Designing a minibinder for transcription elongation factor GreA/GreB

Target, GreA/GreB from Pseudomonadota: MQQPNLIISSLDLDRLERLLETLPAQQAMNHPLQGELDRAEVIEPGDMPADVVTMNSTVRFRLAASGEEHSLTLVYPKDVQGDPDRISVLAPVGSALLGLKVGDQIDWPGPAGQPLRVTILEVLYQPERAGELHR

Starting binder, 73 residues: MIDLEKLSVEELRKLFEENREKLREVFKKYYPGNDDEDIDRIIEAWLEASFNLRERFFLLYYAFPEIAEVLQQ

Predicted starting complex, target first:
């Protein structure tokens, strides 16, 4: 097993592929999200487990180094609306959150090659569970 | 090289303003489809939300690694 399984809805996959098509070719070609989407398990939105981070989900997580907790909402770039708690899926932290589930631990890229270990604690809001898929 | 983790909130804000043009380029990379005015609003929102050390640390080192590189020039 090379990488944690990524679970993504068919709706999010379609939207993310269209987003990547809008980027300059060099940026899109080299974006880590490409590889993640290529290996993702794709399921229908109605079958999405409630504890998986999806697009427009709000996730609470813990930073291992400090023990402190943060919440972020994973959004498409145009949906940020000047909200500091919304992070673009294109940003490294955003790309790393997509498709994780409660209990997963991952390493985020950090400065000077020092990764930060993060634990997913809770999915506070998930469009699929709330029935708000058109957002 | 500046040790960003030791700066006060006021020092970090000043450093952001001194590097605004370079920071716009970083934010545009991750927020495509937003013009300079929208990008400036996003930057200002992050700066105004940085009211504690954890938020500032998260912004600089873990959410947008290129910001730390820009600010250390």
């Amino acid at each position: 097993m090379q990488q944690p399984n990524l679970i993504i809805s068919s709706l999010d996959l379609d939207r993310l592929e269209r987003l990547l098509e809008t980027l300059p070719a060099q940026q899109a070609m080299n974006h880590p999200l490409q590889g993640e989407l290529d290996r993702a398990e794709v399921i229908e939105p109605g079958d999405m487990p409630a504890d998986v981070v999806t697009m427009n989900s709000t996730v609470r997580f813990r930073l291992a180094a400090s023990g402190e907790e943060h919440s972020l909402t994973l959004v498409y770039p145009k949906d940020v609306q000047g909200d500091p708690d919304r992070i673009s899926v294109l940003a490294p932290v955003g790309s790393a959150l997509l498709g994780l589930k409660v209990g997963d631990q991952i390493d985020w890229p950090g400065p000077a090659g020092q990764p930060l270990r993060v634990t997913i604690l809770e999915v506070l809001y998930q469009p699929e569970r709330a029935g708000e898929l058109h957002r | 090289m500046i040790d960003l983790e030791k700066l006060s909130v006021e020092e970090l804000r000043k450093l952001f303003e001194e590097n605004r043009e370079k920071l716009r380029e970083v934010f545009k990379k991750y927020y495509p489809g937003n013009d300079d005015e929208d990008i400036d609003r996003i930057i200002e929102a992050w700066l105004e939300a940085s009211f504690n050390l954890r938020e500032r640390f998260f912004l600089l080192y873990y959410a947008f690694p290129e910001i730390a590189e820009v600010l250390q020039q």

The site is largely nonpolar. Binder residues Tyr30, Tyr31 and Pro32 sit around target Ser88 and the neighboring loops. The binder's second helix lies along the target loop from Val80 to Pro84, and its third helix reaches target Val93, Pro111 and Leu116. All structures and outcomes here are computed, not measured. Each candidate is compared with the baseline, the best design so far.

1. Problem: What does Y31I do in the loop after the binder's first helix? Solution: Predicted affinity is about unchanged, and the baseline stays. Tyrosine touches target Val80 and Ser88 and hydrogen-bonds to the Arg86 backbone, whereas isoleucine keeps only Val80. That nonpolar contact may be enough in this setting.

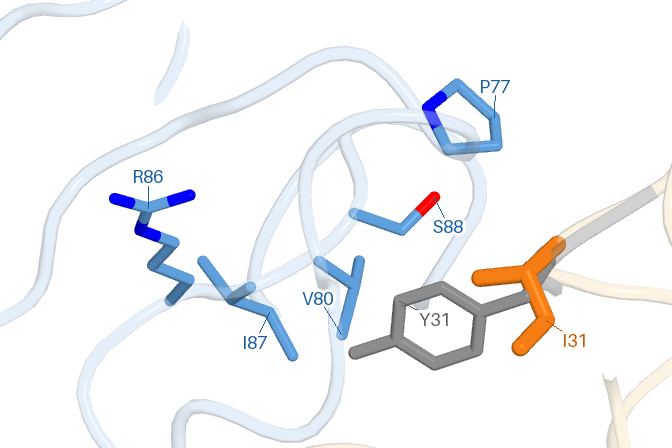
Y31I near target Val80, Arg86 and Ser88, with the old side chain gray, the new one orange and target residues blue. Only one of the repeated predictions is pictured each time, with dashes for its possible hydrogen bonds; a bond that most other predictions lack is treated as absent in the text.

2. Problem: How does N34D/Y61H fare? Solution: It is predicted to bind far worse, and no reliable pose emerges. In the baseline, binder Asn34 grazes target Pro77 and Lys78, while binder Tyr61 rests on target Pro111. The new loop charge or the smaller, more polar ring could be responsible.

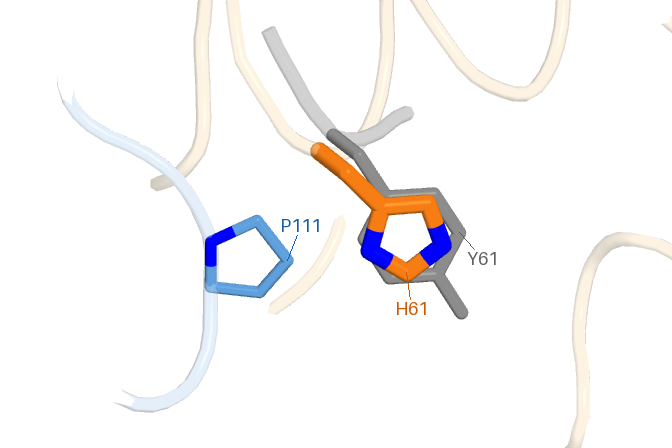
Y61H, laid onto the baseline's pose, beside target Pro111.

3. Problem: What comes of R54N/Y61W? Solution: The pair is predicted to be harmless but offers no advantage, so it is not kept. Binder loop position 54 trades a faint contact with target Ser66 for faint ones with Glu68 and His70. Tryptophan covers target Pro111 as tyrosine does, suggesting that either large ring suits this proline. Binder Trp46 also gains contact with target Ile87.

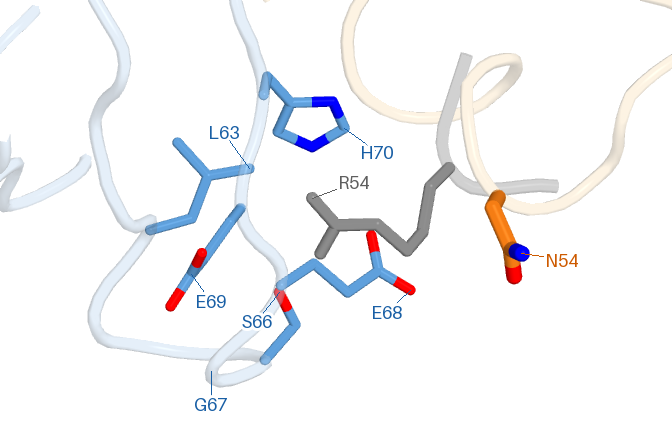
R54N with target Ser66, Glu68 and His70.

4. Problem: What happens with F57R, in the third helix? Solution: Predicted affinity rises sharply, making this the baseline. Phenylalanine has no steady partner, but arginine forms a salt bridge with target Glu68, and binder Trp46 picks up target Ile87. The likely benefit is that an idle nonpolar ring becomes a positive charge within reach of an acid.

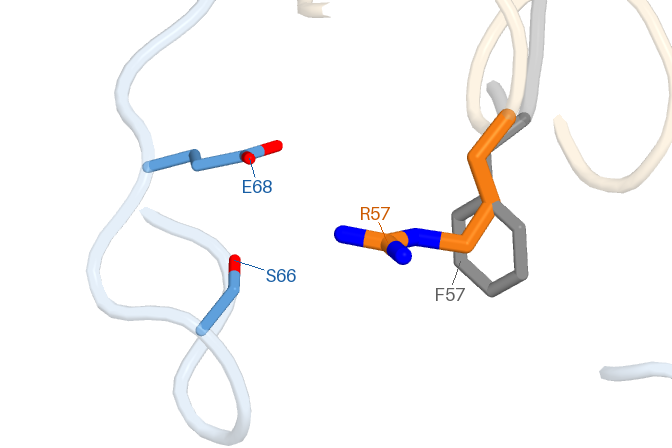
F57R with target Ser66 and Glu68.

5. Problem: How does A45F/R54N compare? Solution: Binding is expected to be much weaker, and the binder cannot be placed with confidence. In the baseline, binder Ala45 lies against target Pro84, while binder Arg54 only brushes target Glu68 through His70. Since candidate 3 tolerates R54N, crowding by phenylalanine is the likelier cause.

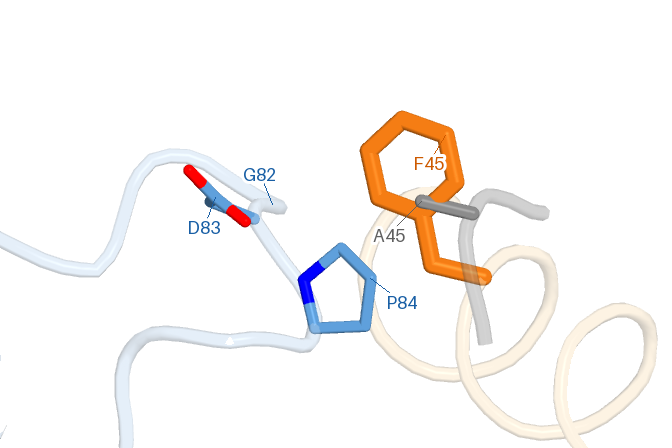
A45F with target Gly82, Asp83 and Pro84.

6. Problem: What about L47I/F58I, in the second and third helices? Solution: The pair is predicted to be very harmful, leaving the pose uncertain. Binder Leu47 has no consistent target contact, but binder Phe58 nestles among target Phe61, His70 and Trp108. A branched isoleucine probably fits that aromatic cluster less well than a flat ring, though L47I could also disturb the binder's fold.

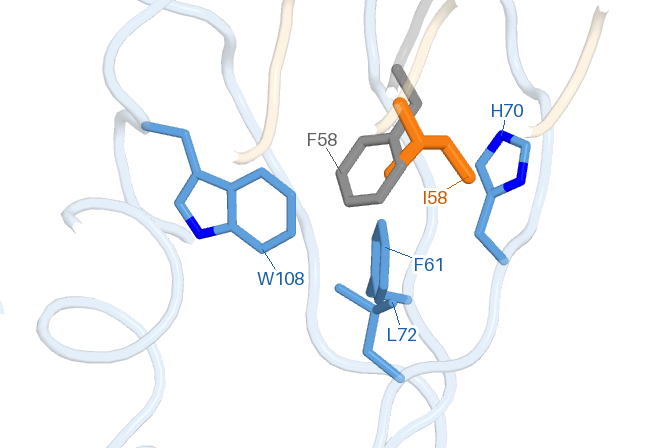
F58I with target Phe61, His70, Leu72 and Trp108.

7. Problem: Does A49G/F58W help or hurt? Solution: It is expected to hurt greatly. Glycine gives up alanine's contact with target Pro84 and may loosen the second helix. Tryptophan keeps the aromatic partners of binder Phe58 and adds target Leu63, but binder Glu55 loses its hydrogen bond to target His70. New contacts elsewhere, including a salt bridge from binder Arg56 to target Asp85, apparently do not compensate.

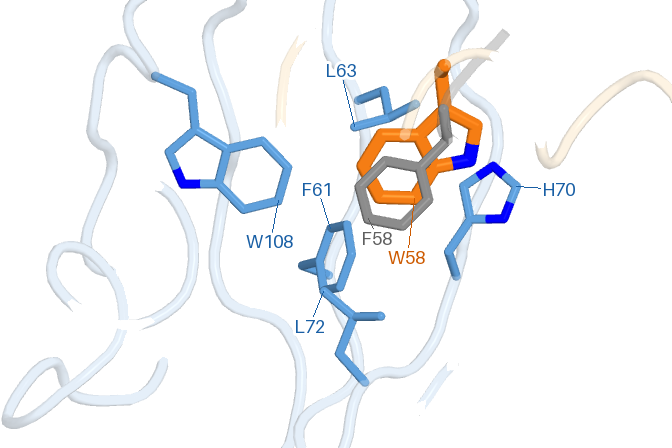
F58W with target Phe61, Leu63, His70 and Trp108.

8. Problem: What does I42M/W46F do along the second helix? Solution: Predicted affinity falls steeply. Methionine touches target Val80 just as isoleucine does, but phenylalanine loses tryptophan's hold on target Pro84 and Ile87. Binder Ala45 also parts from that proline. The smaller ring may be unable to span the patch.

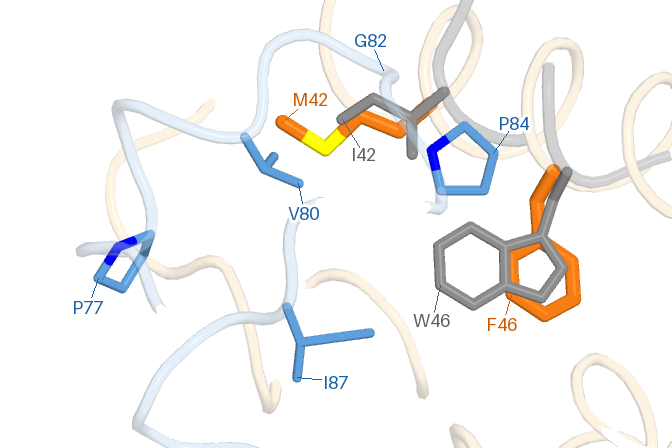
I42M/W46F with target Val80, Pro84 and Ile87.

9. Problem: And E55K/Y62R, along the third helix? Solution: This candidate is predicted to bind far worse, with no dependable pose. The mutations replace binder Glu55, which hydrogen-bonds to target His70, and binder Tyr62, which covers target Gly110, Pro111 and Leu116. A charge on that nonpolar surface is a plausible cost, although the two effects cannot be separated.

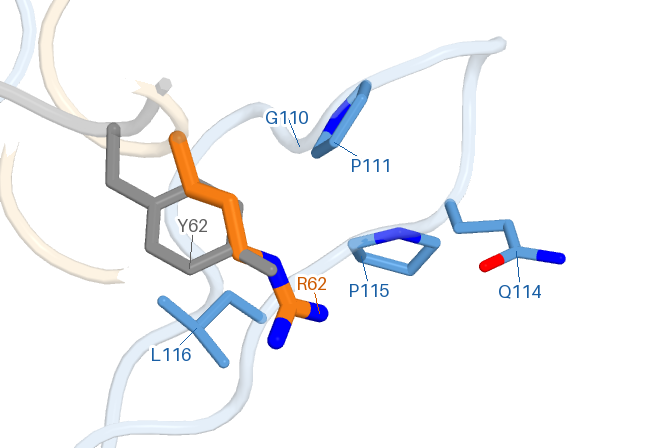
Y62R, laid onto the baseline's pose, with target Gly110, Pro111 and Leu116.

10. Problem: What follows from W46F/F58I? Solution: A large loss of affinity is predicted, and the binder's placement is unresolved. Both side chains shrink, one facing target Pro84 and Ile87, the other target Phe61, His70 and Trp108. Poorer packing at either patch would agree with candidates 6 and 8.

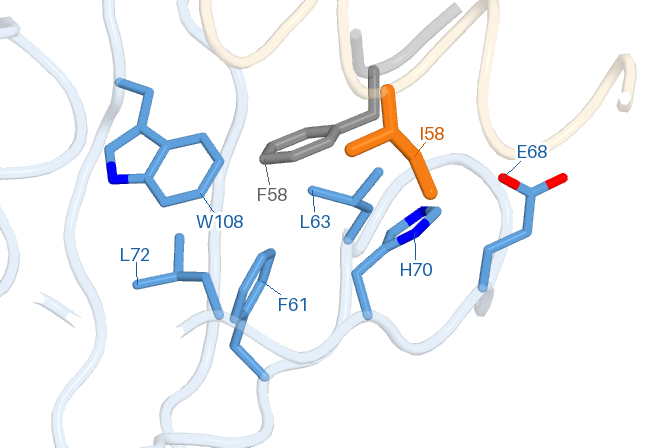
F58I, laid onto the baseline's pose, with target Phe61, His70 and Trp108.

11. Problem: How does E55R/Y62I fare? Solution: It is predicted to bind better, and both mutations join F57R in the baseline. Binder position 55 exchanges its hydrogen bond to target His70 for a salt bridge with Asp85. Isoleucine lets go of target Gly110 and Pro111 but retains Leu116. The charge pair may outweigh the lost packing, and unlike in candidate 9, binder position 62 stays uncharged.

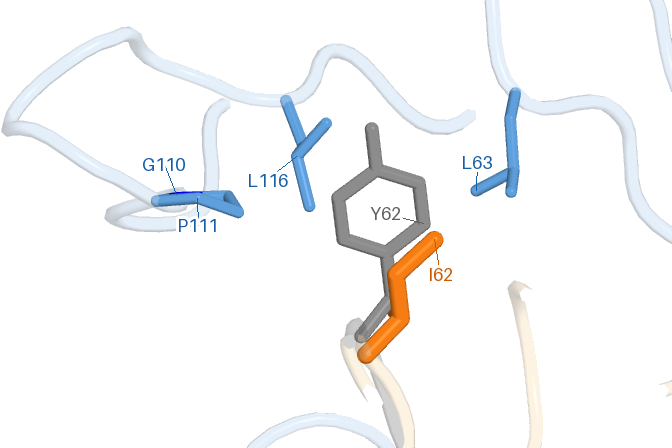
Y62I with target Gly110, Pro111 and Leu116.

12. Problem: What does Y30I/P32F do where the first helix ends? Solution: It is expected to hurt badly. Binder position 30 keeps its backbone hydrogen bond to target Ser88 and its contact with Ala91, but loses Leu90 and Pro92. Phenylalanine stays on target Leu23, reaching Thr22 and Pro24 instead of Pro77 and Lys-free nonpolar Leu90. Uncovering target Leu90 may matter, as may losing the stiffness of the binder's proline.

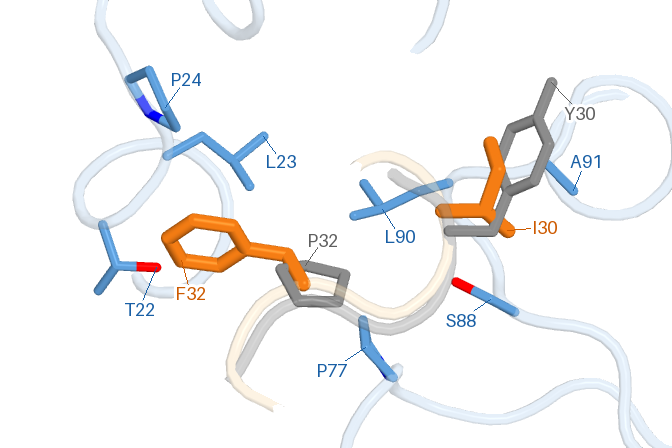
Y30I/P32F with target Leu23, Pro77, Ser88 and Leu90.

13. Problem: What is the effect of W46F/R55K? Solution: Predicted affinity falls. Lysine preserves the salt bridge with target Asp85, whereas phenylalanine only skims target Pro84 and no longer reaches Ile87. The contacts point toward the missing tryptophan, although lysine need not equal arginine.

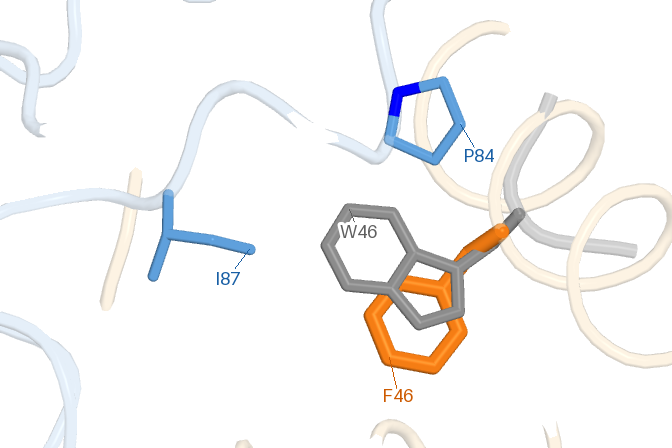
W46F with target Pro84 and Ile87.

14. Problem: How does A49G/R54P compare? Solution: The pair is predicted to be very harmful. As in candidate 7, glycine removes the methyl group that meets target Pro84. Binder position 54 scarcely reaches target His70 before or after, so any cost of proline probably lies in constraining the loop.

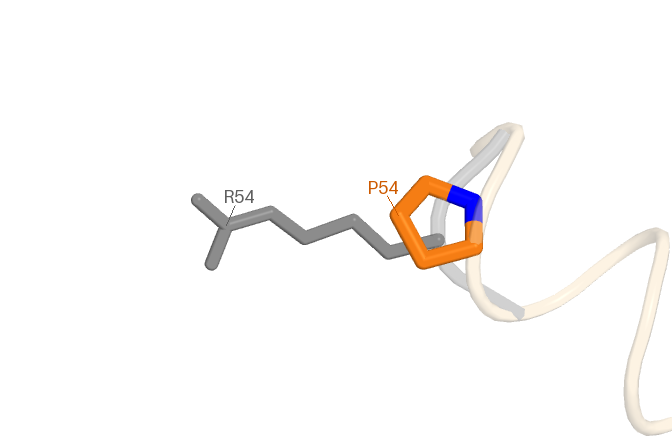
R54P, with no target residue close enough to draw.

15. Problem: What happens with W46F/A63Q? Solution: It is predicted to bind much worse. Phenylalanine keeps target Pro84 but loses Ile87. Glutamine reaches that isoleucine, replacing alanine's light contacts with target Ala91 through Val93. Binder Tyr31 and Asn34 lose their hydrogen bonds to the target backbone, and binder Phe58 leaves target Phe61, suggesting a shift across the interface.

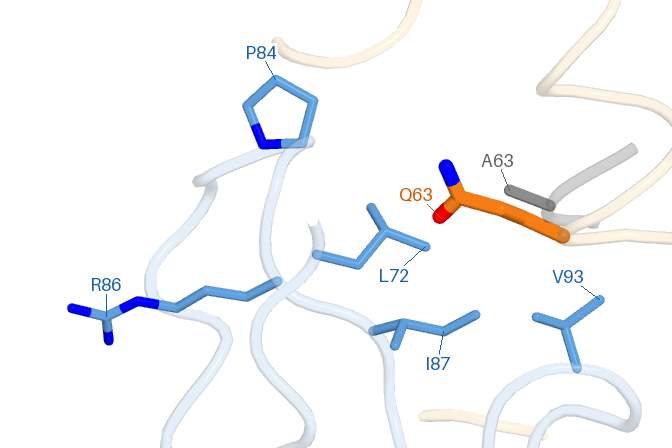
A63Q with target Pro84, Ile87 and Val93.

16. Problem: Does the loop mutation N34Y help or hurt? Solution: Predicted affinity drops sharply. Asparagine hydrogen-bonds to the backbone of target Pro77. Tyrosine does too, while adding a bond to the Lys78 backbone and lying against Pro77 and Val80. However, binder Tyr31 loses its bond to target Arg86, and binder Ile42 loses target Val80. The bulky ring seems to gain its contacts at its neighbors' expense.

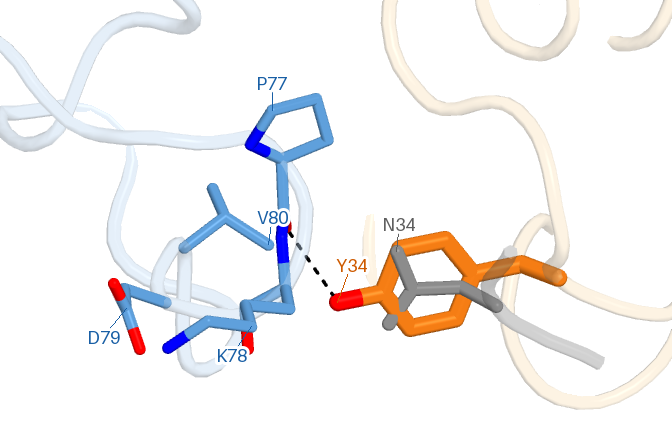
N34Y with target Pro77, Lys78 and Val80.

17. Problem: What comes of D35S/D38M, around the start of the second helix? Solution: The pair is expected to help and is carried forward. Neither aspartate has a steady target partner, nor does the serine, but methionine settles against target Val80. Extra nonpolar packing is a likely explanation, though removing negative charge could contribute.

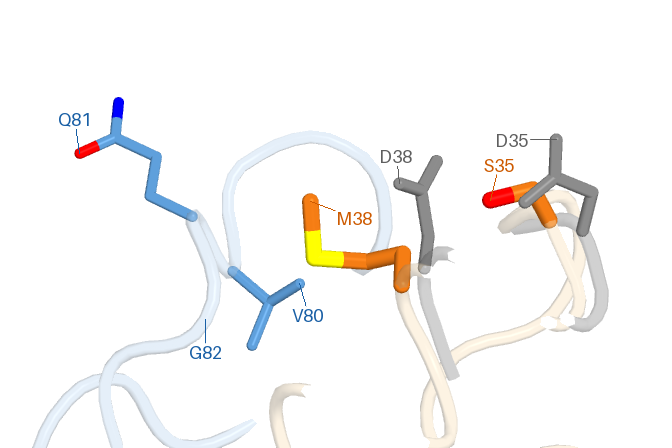
D35S/D38M with target Val80, Gln81 and Gly82.

The best design is candidate 17, which carries D35S/D38M/E55R/F57R/Y62I. It is predicted to bind far better than the start, with a confidently modelled interface.

Final binder: MIDLEKLSVEELRKLFEENREKLREVFKKYYPGNSDEMIDRIIEAWLEASFNLRRRRFLLYIAFPEIAEVLQQ

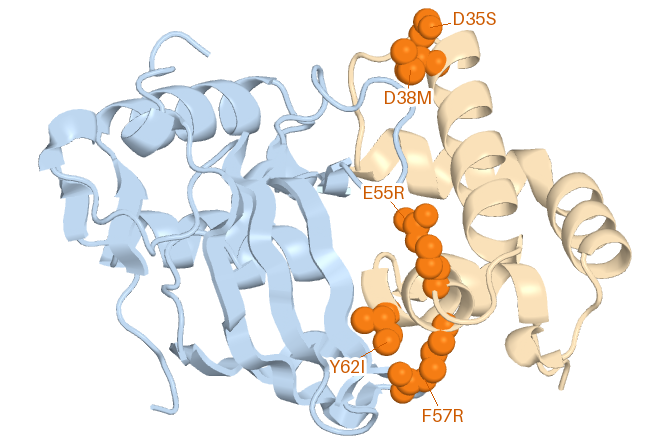
The final complex, with the target pale blue, the binder pale orange and side chains that differ from the start as orange spheres.

The predictions favor a binder that covers this target's nonpolar patches with closely fitted side chains. Binder Trp46 spans target Pro84 and Ile87, with the small binder residues Ala45 and Ala49 alongside. Binder Phe58 meets target Phe61 and Trp108, and binder Met38 and Ile42 share target Val80. A large ring at binder position 61 suits target Pro111, and an uncharged, hydrophobic residue at 62 suits target Leu116. Binder Tyr30 and Pro32 cover target Leu90, while the compact binder Asn34 bonds to the target backbone. Most of these preferences are inferred from paired mutations.

Positive charge is favored where target acids are within reach. Binder Arg55 pairs with target Asp85, and F57R alone gives a large predicted gain, although its bridge to target Glu68 is not among the final model's contacts.

The predictions argue against shrinking binder positions 46 or 58, adding bulky rings at 32, 34 or 45, and placing glycine at 49 or arginine at 62. They also discourage gaining contacts through a larger side chain when established ones are displaced.